User: The target is the C-terminal domain of a protein in the Aha1 (activator of Hsp90 ATPase) family, and the binder is a 64-residue miniprotein.

Target: MKGVRMASGKDLQVSTFGYISRCPVQVYEAIADPRQLERYFATGGVSGRLETGSTVYWDFVDFPGAFPVQVVSATQAEHIELRWGQANELRSVNFEFEPFRNFTRTKLTITEGSWPLTPAGAQEALGSQMGWTGMLSALKAWLEYGVNLRDGFYKQ

Starting binder: QELTPEEEIERLTRLVREAITRYLRRLLEEEGSPETPDDYEIVVDVAPRPGNGLHVYTPRWERR

Co-folded model of the target and the binder:
């Protein structure tokens, strides 16, 4: 069976997932809590907690410049939907939390879309795929080992 | 606003219990069970871990 490539003129989405040996509440809190998120991901600073209807700012030391993140919905331990990007071209990012192993393990799936099916859109989508997979890896390292895996990761 | 360590434990315990209650409710509904989460004792144990904040030990639920 072919992959899920869309027909010409359709939009692109990216998706990545990982399993973390922590309950869905802990995984959710590591993302929603600015004091945690700034330790492993948005290390330039996070302006506030992810709450439905709020706008927060994420800043990355490795890619300076705080930018706005709109929180469309945030449901504890279940899902978070964000919108971000250029003012007239915001994309949706969805975090889905699925419990495993008697609530001691979480599958976290991150999806983002959409980009146009063009060379430029594909390049941006591939960059985003890399970024979210990096976030998942850093999140796992933070929760399971207490380290900032992102420190120096993009530094030559 | 800083929470005390005890307040952090209480907050996380409440959040975990609420999440388990929602999960259990959905599970019972999907199985066609007439039971609700109130028919179960939900046990949540949260304690500090060095260098990594708080840890949620294996939660469980047992029919009353």
């Amino acid at each position: 069976m072919k992959g899920v490539r869309m027909a010409s003129g359709k939009d692109l989405q990216v998706s990545t997932f990982g399993y973390i040996s922590r309950c869905p509440v802990q995984v959710y809190e590591a993302i929603a809590d600015p004091r945690q998120l700034e330790r492993y991901f948005a290390t330039g600073g996070v302006s506030g907690r992810l709450e439905t209807g709020s706008t927060v700012y994420w800043d990355f030391v490795d890619f300076p410049g705080a930018f706005p993140v709109q929180v469309v919905s945030a449901t504890q331990a279940e899902h978070i939907e964000l919108r971000w990007g250029q003012a007239n071209e915001l994309r949706s990012v969805n975090f889905e939390f699925e419990p495993f192993r008697n609530f001691t393990r979480t599958k976290l799936t991150i999806t983002e879309g959409s980009w146009p099916l063009t060379p430029a859109g594909a390049q941006e989508a591939l960059g985003s795929q890399m970024g979210w997979t990096g976030m998942l890896s850093a999140l796992k390292a933070w929760l399971e080992y207490g380290v900032n895996l992102r420190d120096g990761f993009y530094k030559q | 606003q800083e929470l005390t360590p005890e307040e952090e434990i209480e907050r996380l315990t409440r959040l975990v219990r609420e999440a388990i209650t929602r999960y259990l409710r959905r599970l019972l509904e999907e199985e066609g069970s007439p039971e609700t989460p109130d028919d179960y004792e939900i046990v949540v144990d949260v304690a500090p871990r060095p260098g990594n904040g708080l840890h949620v030990y294996t939660p469980r639920w047992e029919r009353r």

Where do they meet?

Model: The binder's first helix lies across the target's Val25, Gln76 and Phe103, with salt bridges to Glu29 and Glu78. A binder loop and the second strand run past the target's Leu143, Gln26 and Thr104. All structures and outcomes here are computed, not measured in an assay. Each mutant is compared with the template, the best design so far.

User: If Asn52→Met goes into the binder's loop, is the complex more or less stable?

Model: More stable, by prediction. Asn52 hydrogen-bonds to the backbone of the target's Leu143, whereas methionine lies against Glu144 and Tyr145. That flexible, nonpolar contact apparently outweighs the lost bond and a lost contact between binder Thr58 and target Thr104. Met52 enters the template.

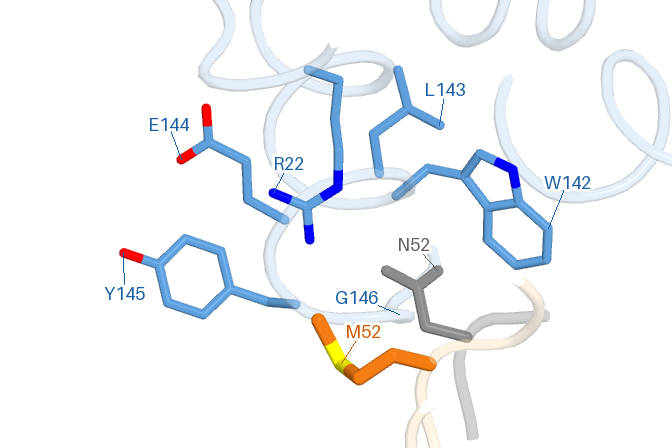
Asn52→Met near the target's Leu143, Glu144 and Tyr145, with the old side chain gray, the new one orange and target residues blue. Throughout, dashed lines are the polar contacts of just the one model drawn; the text goes by what most predictions agree on, which may be fewer bonds.

User: My colleague thinks Arg22→Tyr, in the helix, binds more poorly than the template. Is that true?

Model: Yes, far more poorly in the prediction, which finds no reliable pose. The binder's Arg22 hydrogen-bonds to the backbone of target Gln76 and forms a salt bridge with Glu78. Tyrosine lacks the charge for that role, so arginine stays.

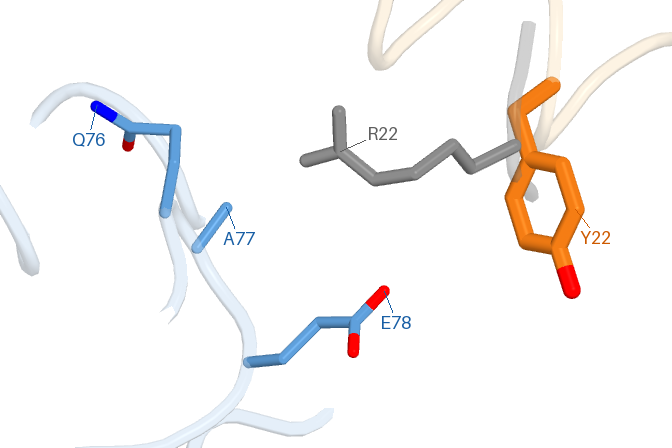
Arg22→Tyr beside the target's Gln76, Ala77 and Glu78.

User: Tag the mutant with Ala19→Met in the helix and Pro59→Ser in the strand: better, worse or tie.

Model: Predicted to be much worse, with no convincing placement. Both original residues rest on the target's Phe103, and Pro59 also meets Thr104. Methionine may crowd the contact, or serine may offer too little nonpolar surface; the pair cannot tell us which.

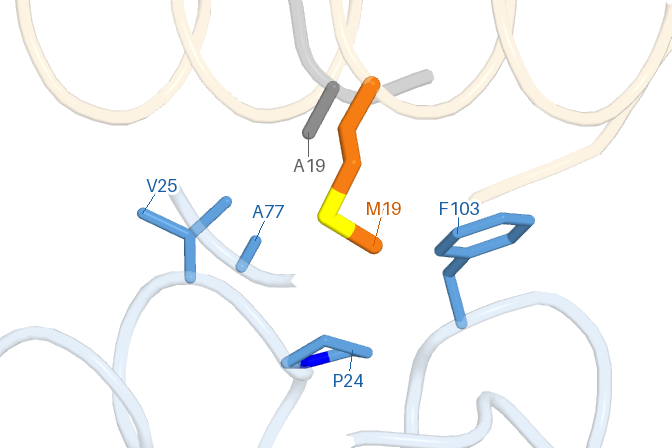
Ala19→Met near the target's Val25, Ala77 and Phe103.

User: Estimate whether Leu15→Ile improves, impairs or maintains binding.

Model: It likely impairs predicted binding. Either side chain touches the target's Gln76, but the mutant loses the Arg11 salt bridge to target Glu29 and the Met52 contact with target Tyr145. Binder Gly51 gains a backbone hydrogen bond to target Arg39. Branching closer to the backbone may shift how the helix sits.

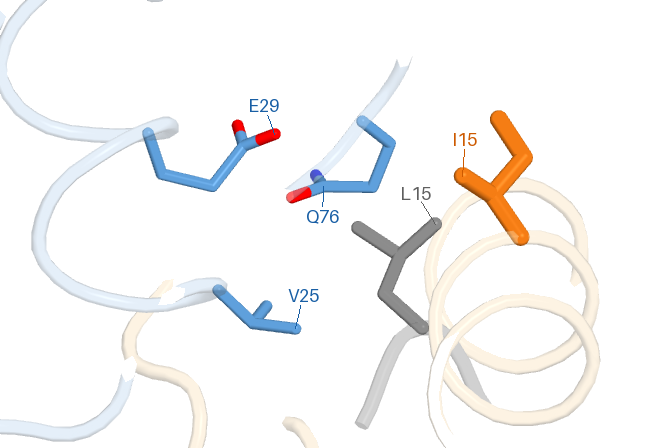
Leu15→Ile among the target's Val25, Glu29 and Gln76.

User: Classify Glu2→Val with Pro59→Lys as affinity-enhancing, affinity-reducing or neutral.

Model: Affinity-reducing, as modelled. Near the binder's N-terminus, Glu2 only grazes target Arg35, and valine makes no lasting contact. Lys59 still rests on the target's Phe103 and Thr104, as proline does. These contacts do not explain the decline, and neither mutation is kept.

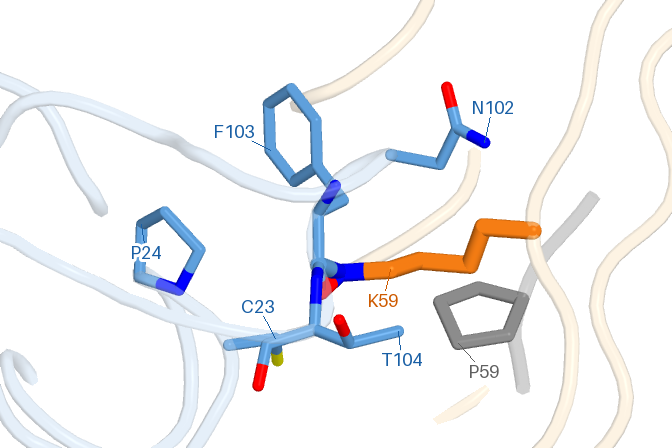
Pro59→Lys beside the target's Asn102, Phe103 and Thr104.

User: Could Leu12→Trp, in the helix, give a tighter hold?

Model: No, the predicted hold stays similar. Leucine just brushes the target's Val25, while tryptophan spreads over Val25, Gln26 and Glu29. Binder Arg49 also gains hydrogen bonds to the backbone of target Trp142 and Leu143. However, the Arg11 salt bridge and contacts from binder Met52 and His55 disappear. Gains and losses seem to cancel, and leucine stays.

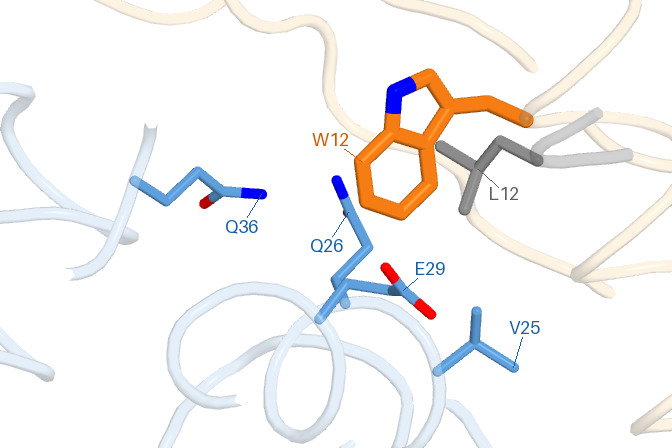
Leu12→Trp against the target's Val25, Gln26 and Glu29.

User: With Val16→Phe and Tyr23→Ile, both in the helix, is the complex more or less stable?

Model: Much less stable by computation, and the binder has no dependable position. Val16 normally meets the target's Val25, and Tyr23 covers Pro99 and Phe103. Phenylalanine could overfill the first spot and isoleucine underfill the second, but their effects are not separable.

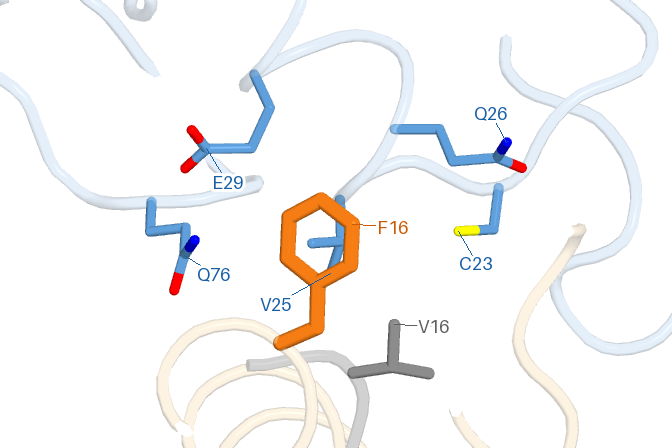
Val16→Phe near the target's Cys23, Val25 and Gln26.

User: Is my colleague right that Ile20→Tyr with Arg26→Glu, also in the helix, binds more poorly?

Model: Yes, the prediction is far poorer, with no trustworthy pose. Ile20 touches the target's Phe103, where tyrosine may be too bulky. Arg26 pairs with target Glu78, which could repel a glutamate. Either mutation might be responsible.

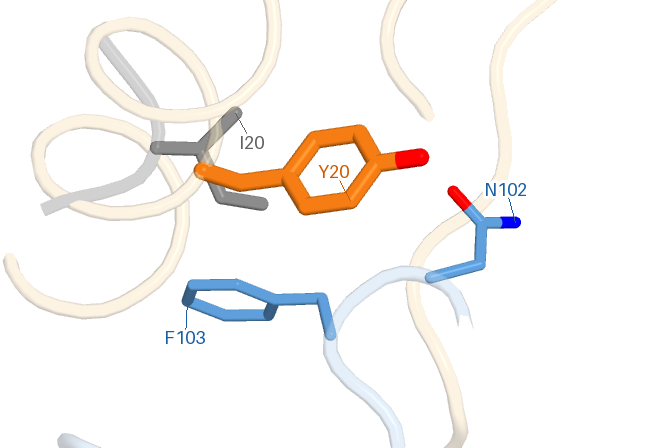
Ile20→Tyr beside the target's Asn102 and Phe103.

User: Better, worse or tie for Arg26→Lys?

Model: A predicted tie. The salt bridge to target Glu78 fades to a glancing contact, while binder Thr58 regains target Thr104. Lysine keeps the positive charge, and a firm bridge here appears dispensable. The template retains arginine.

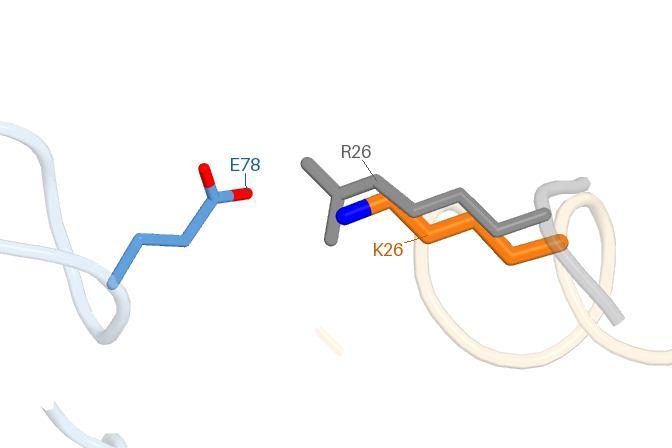
Arg26→Lys near the target's Glu78.

User: What is your estimate for Arg26→Met with Thr58→Val?

Model: It likely impairs binding severely, since the model cannot settle on a pose. Methionine removes the charge facing target Glu78. Valine removes a hydroxyl from a strand position that lightly touches target Thr104. The loss cannot be assigned to either alone.

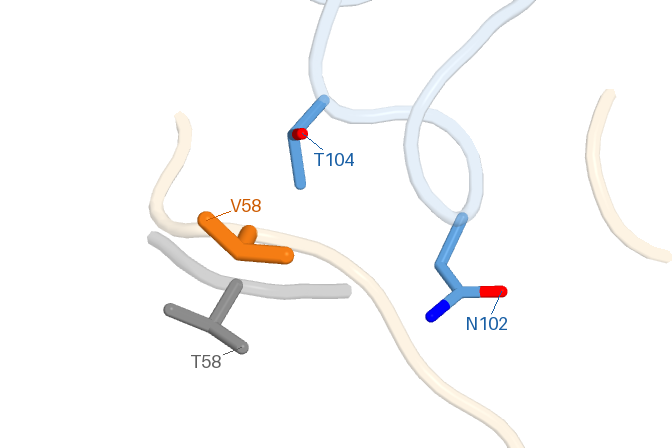
Thr58→Val, overlaid on the template's pose, near the target's Asn102 and Thr104.

User: How would you classify Ile20→Ala with Met52→Asn?

Model: Affinity-reducing in the prediction. Alanine hardly reaches the target's Phe103. Asparagine gives up methionine's contacts with target Glu144 and Tyr145 and only skims Trp142, Leu143 and Gly146. Undoing the earlier gain at position 52 is a plausible cause, though alanine may contribute.

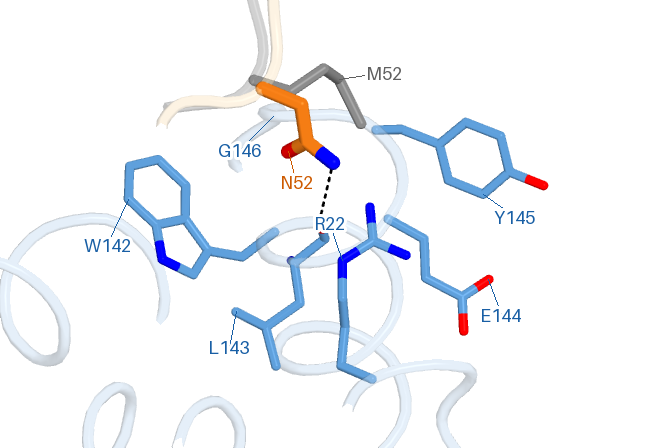
Met52→Asn beside the target's stretch from Trp142 to Gly146.

User: Could Arg11→Glu, early in the helix, tighten the hold?

Model: No, the computed hold is much looser. Arg11 bridges to target Glu29, although it also sits near the like-charged target Arg49. Glutamate engages neither steadily, and binder Met52 loses target Tyr145 while Thr58 regains Thr104. Losing the bridge may contribute.

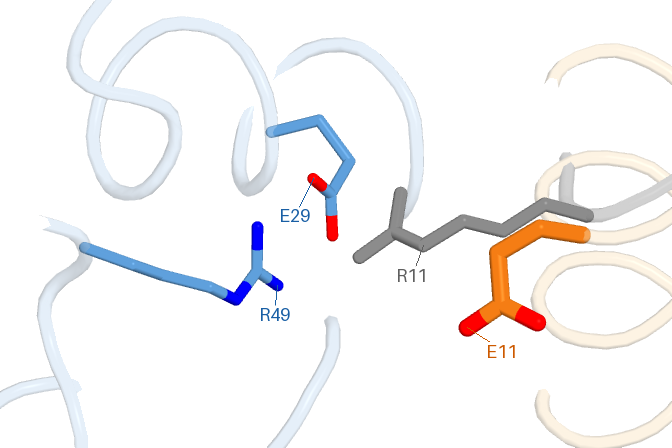
Arg11→Glu near the target's Glu29 and Arg49.

User: Does Arg11→Asp with Arg26→Tyr make the complex more or less stable?

Model: It is predicted to be about equally stable. The salt bridges to target Glu29 and Glu78 from these positions both vanish, and neither new residue holds a contact. Elsewhere, binder Val16 gains target Cys23, Leu54 gains Trp142, and His55 trades its contact with target Arg22 for a backbone hydrogen bond to Gln26. This rearrangement may compensate, so charge loss alone cannot explain the Glu11 result. The template is unchanged.

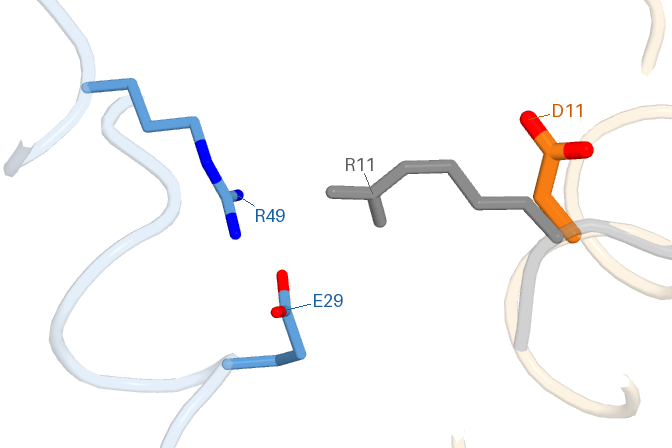
Arg11→Asp near the target's Glu29 and Arg49.

User: My colleague expects Arg11→Leu to bind more poorly. Do you agree?

Model: Yes, it is predicted to be far weaker, with no credible pose. Leucine cannot pair with target Glu29 and puts a nonpolar group in charged surroundings. Given the tolerated aspartate double mutant, the position seems sensitive without strictly requiring arginine.

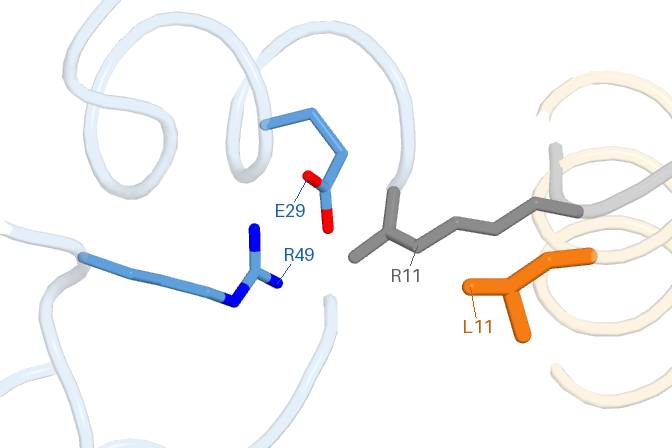
Arg11→Leu near the target's Glu29 and Arg49.

User: Tag Met52→Phe: better, worse or tie.

Model: Much worse by prediction, leaving the binder's placement uncertain. Methionine can bend to fit against the target's Glu144 and Tyr145, and a rigid ring perhaps cannot. Being hydrophobic is apparently not enough here.

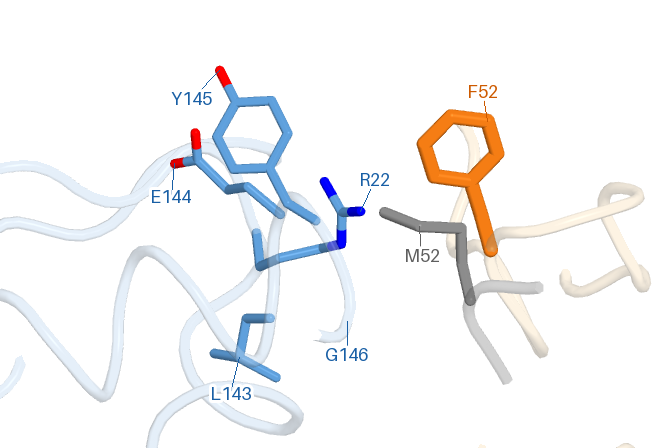
Met52→Phe near the target's Leu143, Glu144 and Tyr145.

User: Does Arg26→His improve, impair or maintain binding?

Model: It likely impairs it, according to the model. The shorter, mostly neutral histidine loses target Glu78, though binder Thr58 regains Thr104. Among single mutants, a long positive side chain seems to suit this position better, but Tyr26 is tolerated alongside Asp11.

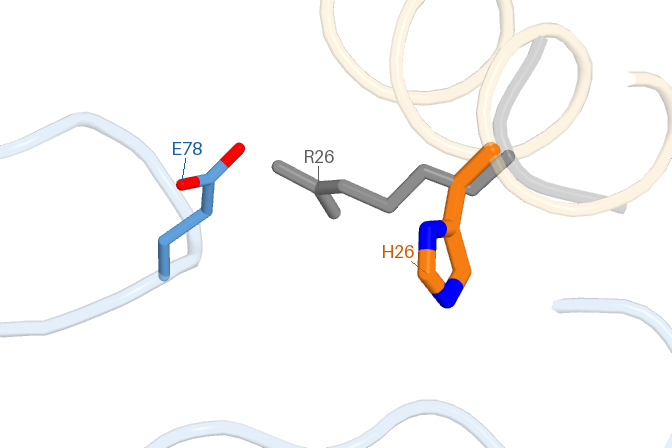
Arg26→His near the target's Glu78.

User: Classify Val56→Glu, in the second strand.

Model: Affinity-enhancing, as predicted. Valine touches the target's Cys23 and Gln26, with a backbone hydrogen bond to the latter. Glutamate instead lies against the target's Arg22, where opposite charge may help, although no salt bridge appears. Binder Leu12 and Val16 gain target Glu29 and Cys23, respectively, while Met52 and His55 each lose a contact and Glu8 nears the like-charged target Asp33. Glu56 joins the template.

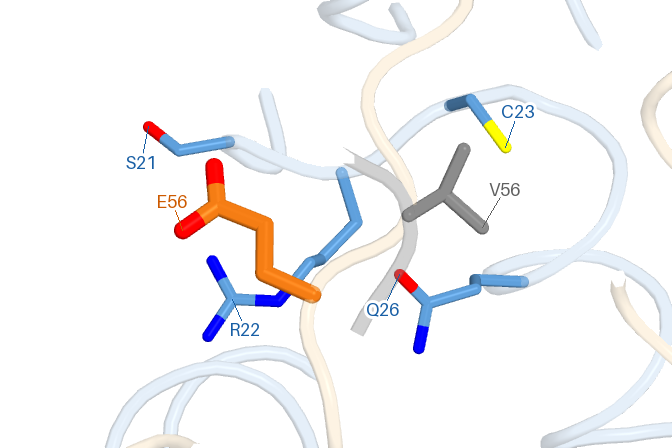
Val56→Glu beside the target's Arg22, Cys23 and Gln26.

User: Could Ile20→Ala with Gly51→Ile give a tighter hold?

Model: Yes, a tighter hold is predicted. Alanine again keeps little contact with target Phe103, and binder Pro59 loses target Cys23. In the loop, glycine has no stable contact, whereas isoleucine settles on the target's Trp142 and Gly146. That added nonpolar surface may explain the gain, but neither mutation is tested alone. Both are carried forward.

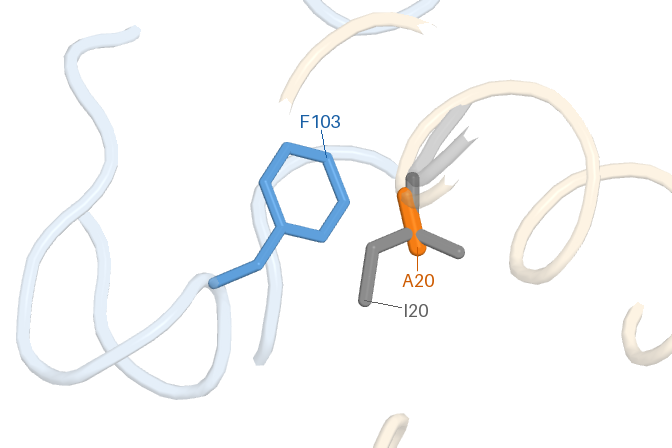
Ile20→Ala beside the target's Phe103.

User: With Asp45→Glu in the first strand, is the complex more or less stable?

Model: About equally stable in the model. Neither residue makes sustained contact with the target, and the charge is the same, so aspartate stays.

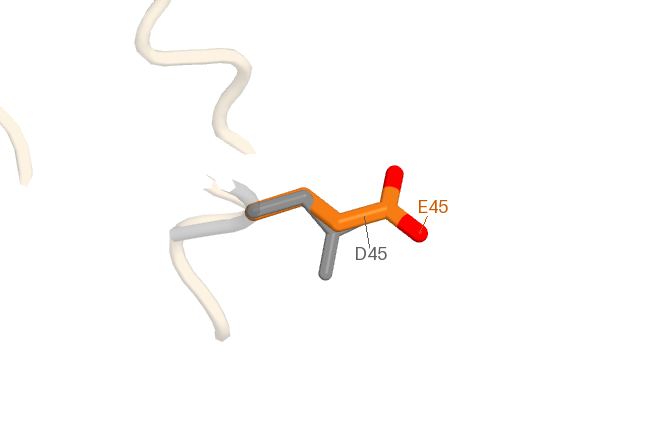
Asp45→Glu, with no target residue close enough to be drawn.

User: Which design is best overall?

Model: The one carrying Ile20→Ala, Gly51→Ile, Asn52→Met and Val56→Glu. Its predicted binding is far better than the starting binder's, and its interface is modelled with confidence.

Final binder: QELTPEEEIERLTRLVREAATRYLRRLLEEEGSPETPDDYEIVVDVAPRPIMGLHEYTPRWERR

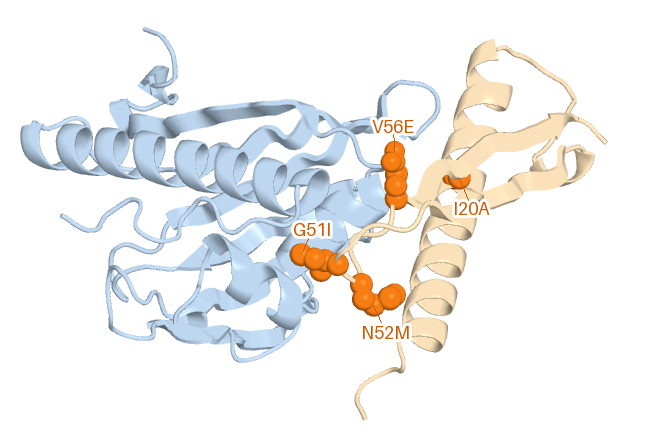
The final complex, with the target pale blue, the binder pale orange and side chains that differ from the start as orange spheres.

User: What does this target want from a binder?

Model: The predictions favor a helix with compact Val16 against the target's Cys23 and Val25, and with Ala19 and aromatic Tyr23 joining the strand's Pro59 around target Phe103. They favor arginine at binder position 11 facing Glu29, and arginine at 22 with arginine or lysine at 26 facing Glu78, although the bridges from 11 and 26 can be lost together in one mutant.

In the binder's loop, they favor nonpolar Ile51 and Leu54 by target Trp142, and flexible methionine at 52. In the strand, they favor glutamate at 56 beside the target's Arg22.

They disfavor tyrosine at binder position 22, phenylalanine at 52, isoleucine at 15, histidine at 26, and glutamate or leucine at 11. Larger residues at 16, 19 and 20 also look risky, though that evidence comes only from double mutants.